The target is a DNA repair protein from Neisseriaceae, or possibly one domain of it.

Target sequence: MNDLLSYKGYEGTVQYSKEDDCLHGRVLHIRSVLGYGGETLAEVKAMFEQAVDEYLVMCAEEGISPEKPYKGSLNVRLGAELHRQAAAMAARQHTSLNDLIVQAVERQVRETLPA

Starting minibinder sequence: GEISRLTVTVRGKEYDLVMERDPTRVMMHPKDRETGERRIIILDASSFKDMTKEEVERRLRLYL

The predicted pose of the binder on its target:
């Protein structure tokens, strides 16, 4: 598992390039390319934060809403069998399928990543 | 900072690149010539020294 850089709600990678003998990375989960690099982790972290800040400044100047890595909405593919089972369970509990899925994910995250 | 403009080719795509060098960092803004999409790449100045166009293109392969 690789730890990620985090700043203002954005996450980014850190990788080593043997050919260029440098550390580099890019911000994850957005369509825009925000890249950064340096020779040390301290430099890479600083450049990552500056890339995020520059992106936000650019968006503000151009009147564009910045992309957010996690919008809270996603498409999932349950497969037919699990979909039927989940829909039946939601109906029995007098809740929506969406709420059932949210609750299940919350429970799994809490059990796996205790605060 | 010092601004340079050049055309680069990375992975077969052409970009209009604007580079701005400050004492601590180099900011690169490649703009895809076909789509007009702009990118942001920021390098610590120590990791981006005097480079030829070919060396800039090679470095940009890490991001583009």

Nothing was measured at the bench; all structures and effects on binding are a model's predictions.

The first variant made the edit R59A in the binder's helix, where the arginine had only grazed target D20 and C22. Predicted affinity fell sharply relative to the starting design, which was kept. Alanine made no lasting contact, and binder S46 lost its hydrogen bond to target E43. The arginine's positive charge may have mattered near the acidic D20 more than its light contact implied.

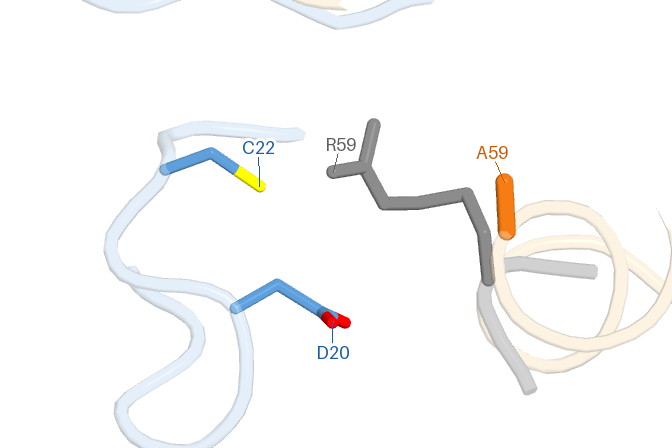
R59A beside target D20 and C22, with the old side chain gray, the new one orange and target residues blue. Here and below, any dashes link polar atoms that lie close in one sampled model; the discussion ignores those that don't recur across predictions.

I42V and L43G came together in the binder's fourth strand, which paired backbone to backbone with a target strand. I42 had hydrogen-bonded to target G35 and G37 and packed against Q50 and A51; L43 had rested on G37. The modeled complex suggested tighter binding, and this became the best design so far. Valine kept those contacts and added target M47, while glycine hardly touched anything. Binder I40 now reached target A51, and binder H29 hydrogen-bonded to target E54. Smaller side chains perhaps let the strand settle closer, though this variant could not divide the credit.

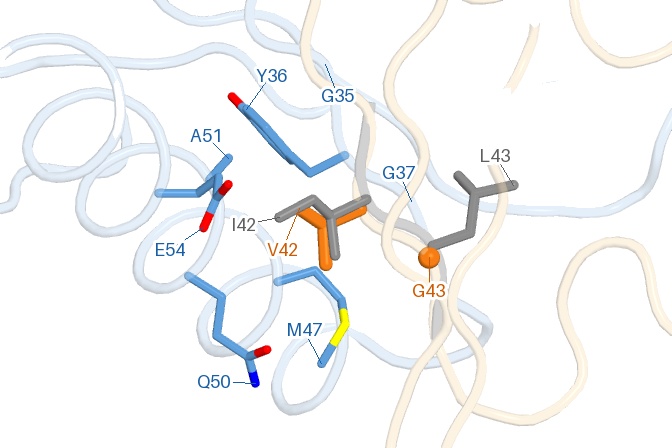
I42V and L43G with target G35, G37, M47, Q50 and A51.

The next variant combined R25Y and Y63R. R25, in the binder's third strand, had packed against target M47 and hydrogen-bonded to Q50, while the helix residue Y63 had lain on target H24, G35 and Y36. With both introduced, predicted binding was far looser, and neither was kept. The model could not place the binder reliably, so the cause was uncertain. Losing either the arginine's hydrogen bond or the tyrosine's flat packing surface might have been responsible.

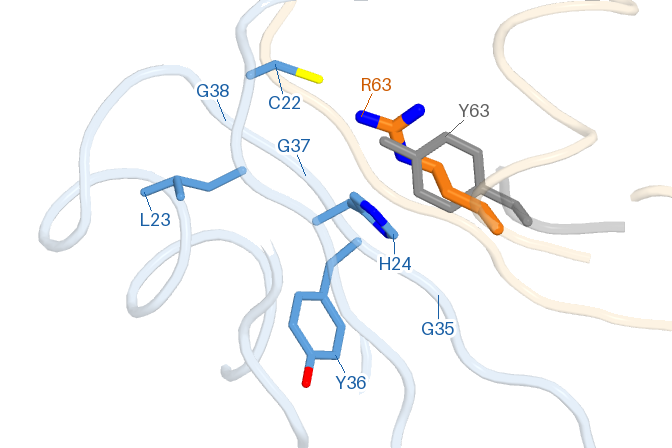
Y63R near target H24, G35 and Y36.

I41E was paired with L62K. The strand residue I41 had just brushed target G35, and the helix residue L62 had packed against target S17, D20 and H24. In this variant, the binder's predicted hold was much weaker, and both edits were dropped. K62 formed a salt bridge with target D20, but E41 took over binder I40's backbone pairing with target V33 and G35, ending up near the like-charged E54. The strand seemed to have slipped out of register, putting a charge where a hydrophobic side chain had been.

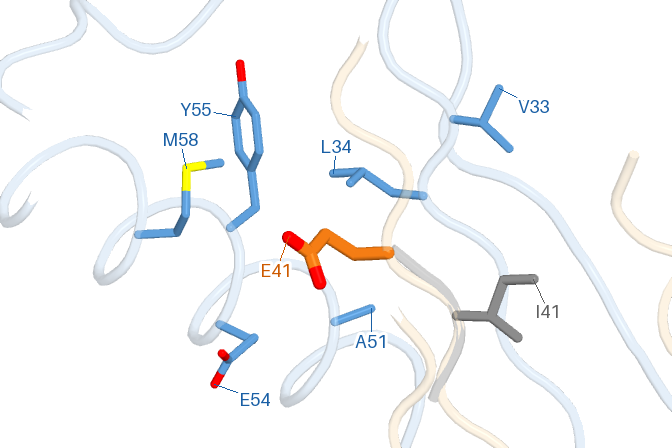
I41E near target V33, L34, E54 and Y55, with the old binder laid onto the new pose.

M27K and E37Y followed. M27, in the third strand, had packed against target E54, and the loop residue E37 had lightly touched target R31. The computed consequence was greatly weakened binding, so neither edit stayed. K27 made a salt bridge with target E54, and Y37 packed on target R31 and hydrogen-bonded to S32. Meanwhile, binder I40 lost target A51, and binder R58 lost its salt bridge to target E19. The new contacts apparently did not offset the disturbance, which could not be pinned on either edit.

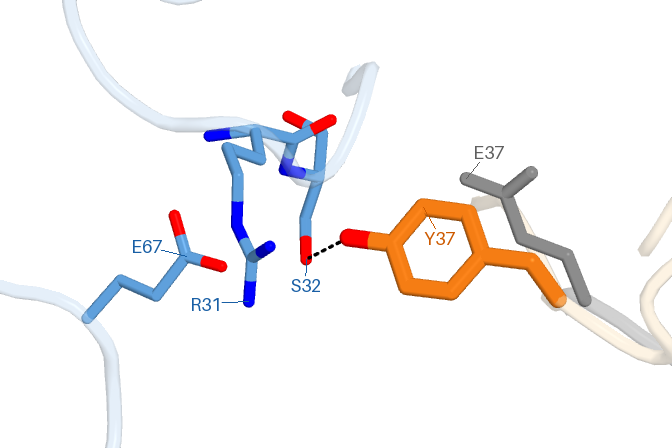
E37Y beside target R31 and S32.

Another variant joined E37F to V42I. Binder E37 had skimmed target R31, while V42 had nestled against target M47, Q50 and A51. Predicted affinity decreased steeply against the best design so far, and the pair was discarded. Phenylalanine made only glancing contact with the target, and isoleucine lacked valine's contact with M47. Binder I40 lost target A51, and binder H29 lost its hydrogen bond to target E54. Crowding at position 42 was plausible, but E37F might also have contributed.

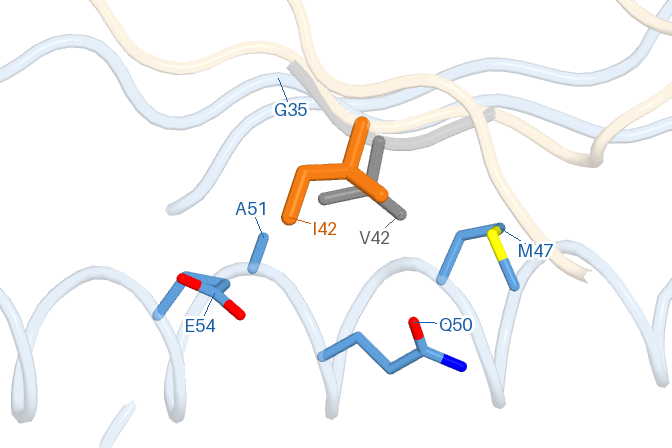
V42I, from the variant with E37F, among target M47, Q50 and A51.

V42P was tried with L62K. The valine's backbone had hydrogen-bonded to target G35 and G37, and the leucine had touched target S17, D20 and H24. Modeling suggested that binding loosened drastically, and the variant was set aside. No trustworthy pose emerged, leaving the explanation tentative. Proline has no backbone NH to donate and fits poorly within a paired strand, which made it the likelier cause.

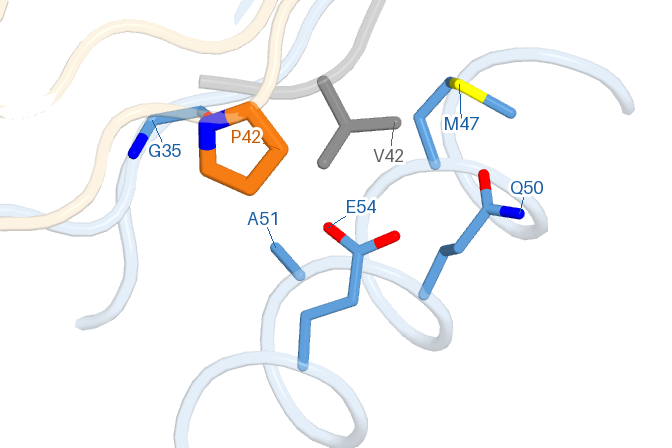
V42P near target G35, M47, Q50 and A51.

S46P altered the loop after the fourth strand, where the serine had hydrogen-bonded to target E39. Introducing it gave looser predicted binding, so serine stayed. Proline had no stable contact with the target, although binder S47 took up a hydrogen bond to E39. With that bond replaced, the cost may have come from proline's ring constraining the loop.

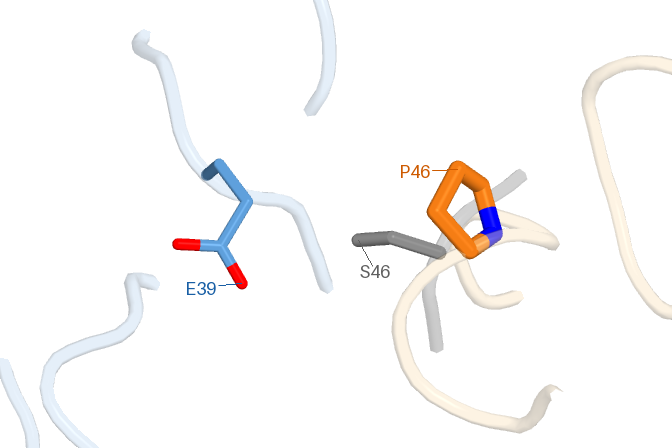
S46P beside target E39.

I40N changed a strand residue that had paired with target V33 and G35 and packed against A51, E54, Y55 and M58 on the target's helix. The modeled hold of this variant was far weaker, and it was rejected. Asparagine kept the backbone hydrogen bonds but packed only against target L34, and binder H29 lost target E54. Strand pairing alone seemed insufficient, as a small polar amide is a poor substitute for isoleucine in a largely hydrophobic site.

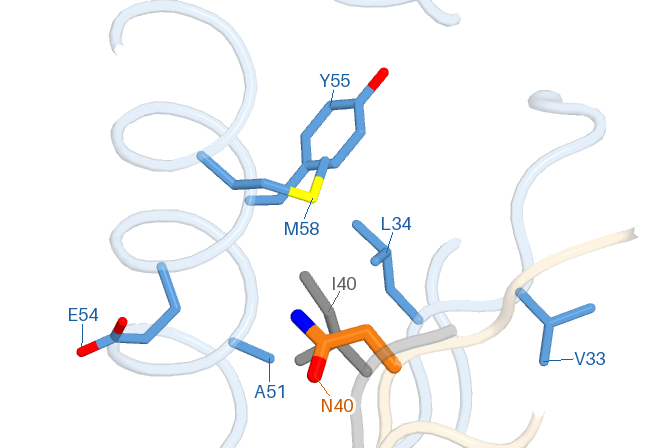
I40N among target L34, A51, E54, Y55 and M58.

V42I was then made alone, replacing the valine that had packed against target M47, Q50 and A51. The predicted result was severely weakened binding, and valine was retained. Isoleucine again lacked the M47 contact, while binder I40 lost target A51 and binder H29 lost target E54. One extra carbon probably wedged the strand away from the target's helix. This edit was enough to account for the loss seen with E37F, and it suggested that valine had contributed to the earlier gain.

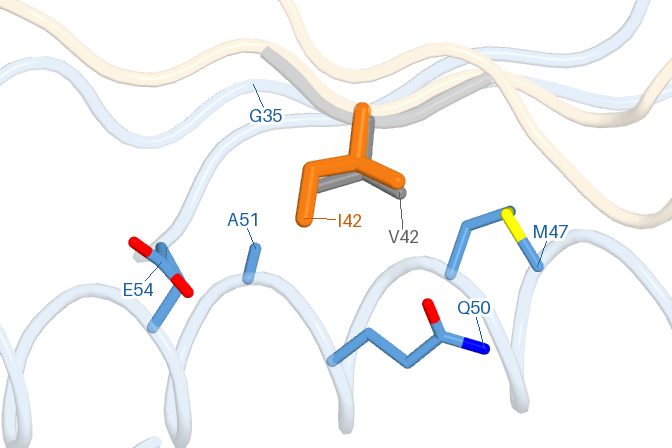
V42I alone, among target M47, Q50, A51 and E54.

R59Y replaced the helix arginine, which in the best design so far lay against target D20. Computed affinity dropped a long way, and the edit was not kept. Tyrosine only brushed target D20, C22 and G37, and binder I40 lost target A51. Since both a small and a bulky neutral residue had fared badly here, positive charge seemed to matter more than size.

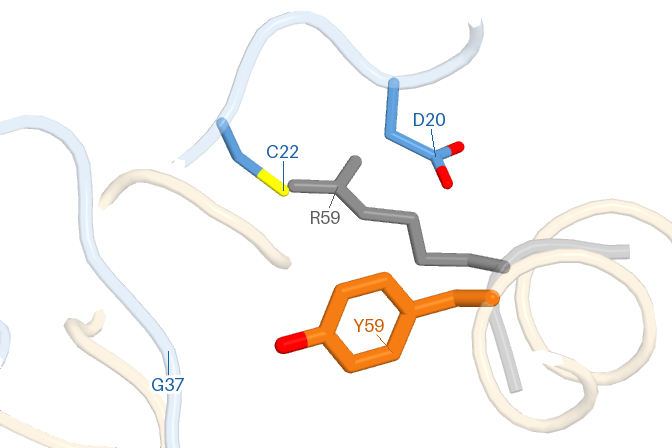
R59Y near target D20, C22 and G37.

R58I edited the neighboring helix arginine, which had formed salt bridges with target E19 and D20. The modeled complex pointed to looser binding, so arginine remained. Isoleucine made no persistent contact, and nothing else shifted notably. The likely cost was the lost attraction to this acidic patch.

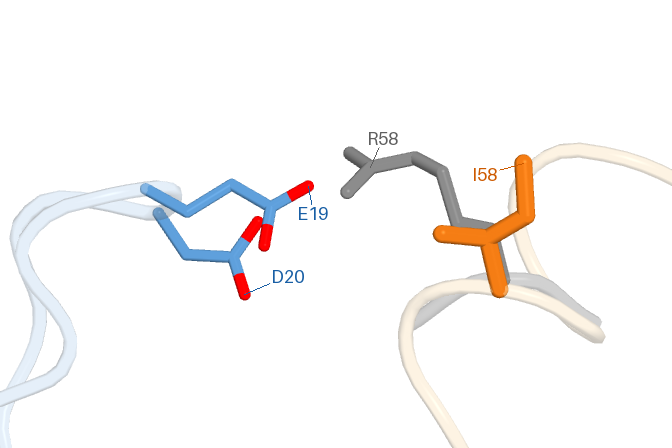
R58I near target E19 and D20.

D44E lengthened an acidic residue in the fourth strand. The aspartate had paired with the backbone of target G37 and touched G38 and E43, sitting close to the negative charges of E39 and E43. With glutamate introduced, predicted binding held about steady, and the best design so far stood. Glutamate kept those contacts and added packing against target E39, but presumably faced the same repulsion.

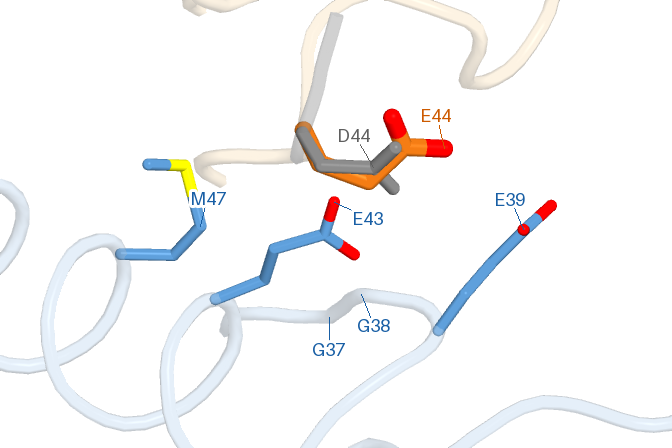
D44E near target G37, G38, E39 and E43.

I41Q put a neutral polar residue where isoleucine had scarcely touched target G35. In this variant, the binder's computed hold was weaker, and isoleucine stayed. The pose shifted, with Q41 pairing with target V33 and G35 and hydrogen-bonding to the backbone of A51. This resembled the slip seen with I41E, suggesting that isoleucine helped set the strand's register despite its sparse contacts.

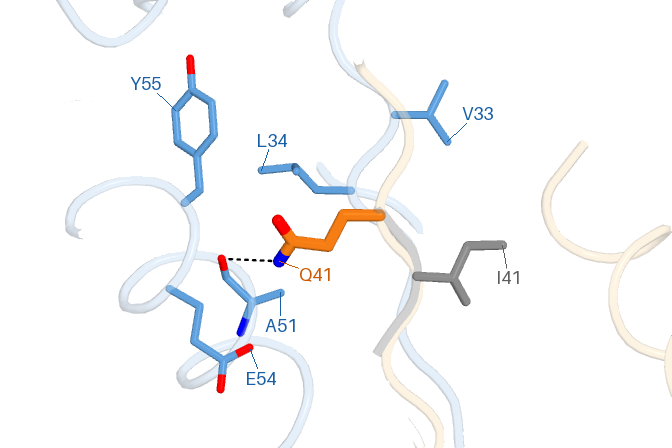
I41Q near target V33, L34 and A51, with the old binder laid onto the new pose.

L62R replaced the helix leucine that had rested against target S17, D20 and H24. The expected consequence was essentially preserved binding, and the edit was not adopted. Arginine kept H24, hydrogen-bonded to S17 and formed a salt bridge with D20, perhaps merely trading nonpolar packing for polar contacts. Its tolerance hinted that the two L62K variants had suffered mainly from their other edits.

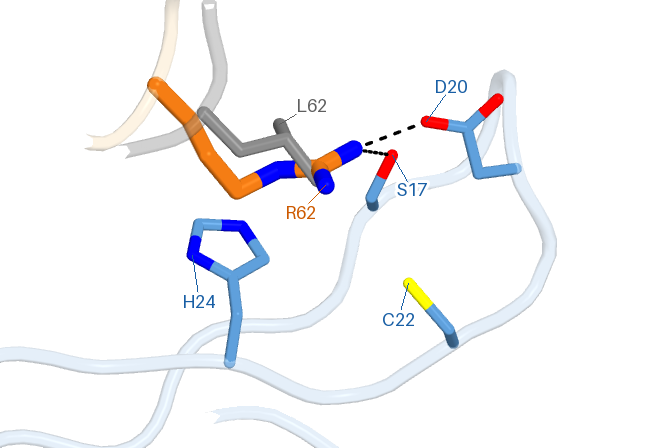
L62R beside target S17, D20 and H24.

D44S swapped out the strand aspartate that had paired with target G37 and sat near target E39 and E43. Predicted affinity increased, making this the best design so far. Serine kept the backbone pairing and hydrogen-bonded to E43, although binder R58 lost its salt bridge to target E19. Given that glutamate had changed little, the gain probably came from replacing a repelled charge with a hydrogen-bond donor.

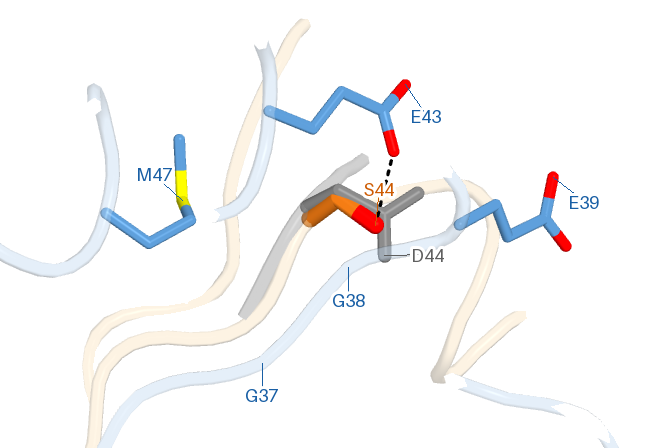
D44S near target G37, E39 and E43.

T7I changed a threonine in the binder's first strand that had no regular contact with the target. The model suggested no real change in binding, and threonine was kept. Isoleucine made no steady contact either, as fits a position away from the interface.

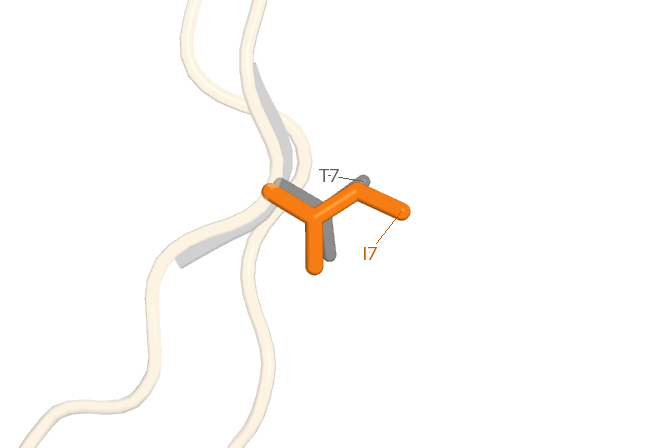
T7I, with no target residue close enough to be drawn.

R39A shortened a fourth-strand arginine that had packed against target V33. Introducing it gave tighter predicted binding, and it was carried forward. Alanine still touched V33, while binder I41 gained target G35, binder F48 gained target G37, and binder S46 lost its bond to target E39. A methyl group seemed sufficient here, and shedding the long charged side chain may have let the strand lie closer.

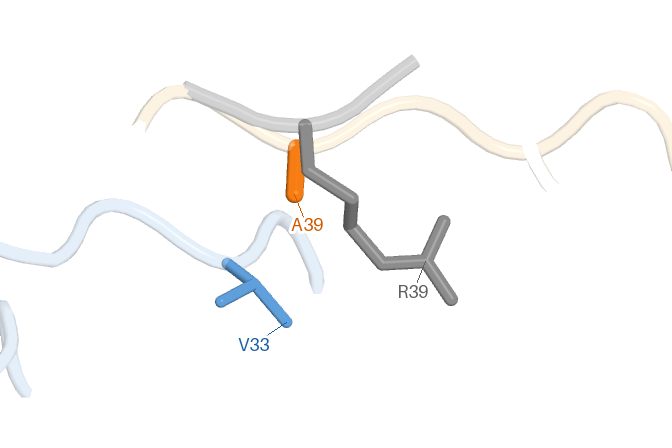
R39A beside target V33.

S46G and F48M changed the loop together. The serine had now been hydrogen-bonded to target E43, and the phenylalanine had rested on target G37. The variant's predicted hold was roughly unchanged, and neither edit was taken up. Glycine only grazed target E39, methionine made no lasting contact, and binder R58 regained its salt bridge to target E19. Both loop contacts looked dispensable, consistent with rigidity having been proline's problem at position 46, though offsetting effects were possible.

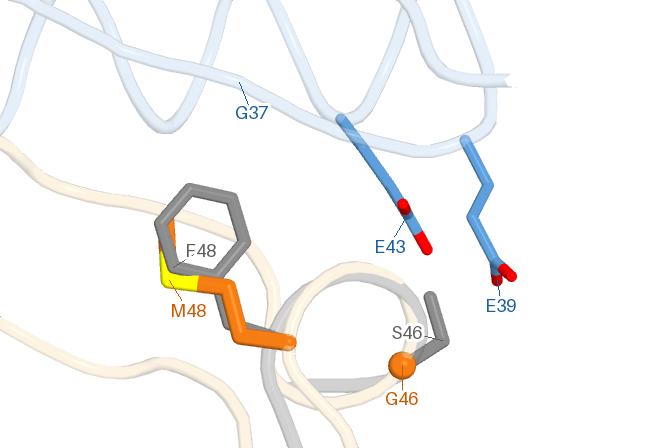
S46G and F48M near target G37, E39 and E43.

The best design overall carried R39A, I42V, L43G and D44S. It was predicted to bind far better than the starting design, with a confidently modeled interface.

Final sequence: GEISRLTVTVRGKEYDLVMERDPTRVMMHPKDRETGERAIIVGSASSFKDMTKEEVERRLRLYL

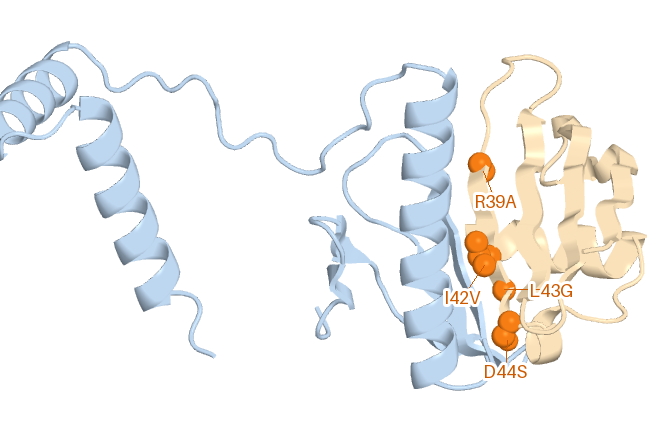
The whole final complex, with the target pale blue, the binder pale orange and side chains that differ from the start as orange spheres.

For this target, the predictions favored a binder strand paired through positions 40, 42 and 44 with target V33, G35 and G37. Position 40 needed a hydrophobic side chain such as isoleucine against target L34, Y55 and M58, and position 42 preferred the smaller valine against M47, Q50 and A51. Isoleucine at 41 appeared to hold the register. Alanine suited position 39, and a neutral hydrogen-bond donor suited 44, beside target E43. Glycine at 43 was never tested separately.

Around that strand, the predictions favored arginines at binder positions 58 and 59, near the target's acidic E19 and D20, and accepted leucine or arginine at 62. Binder R25, M27 and Y63 also lined the interface and seemed worth keeping, though each was edited only alongside another residue. The changes predicted to hurt were polar residues at 40 or 41, extra bulk at 42, an acidic residue at 44, and proline at 46 or, probably, in the paired strand.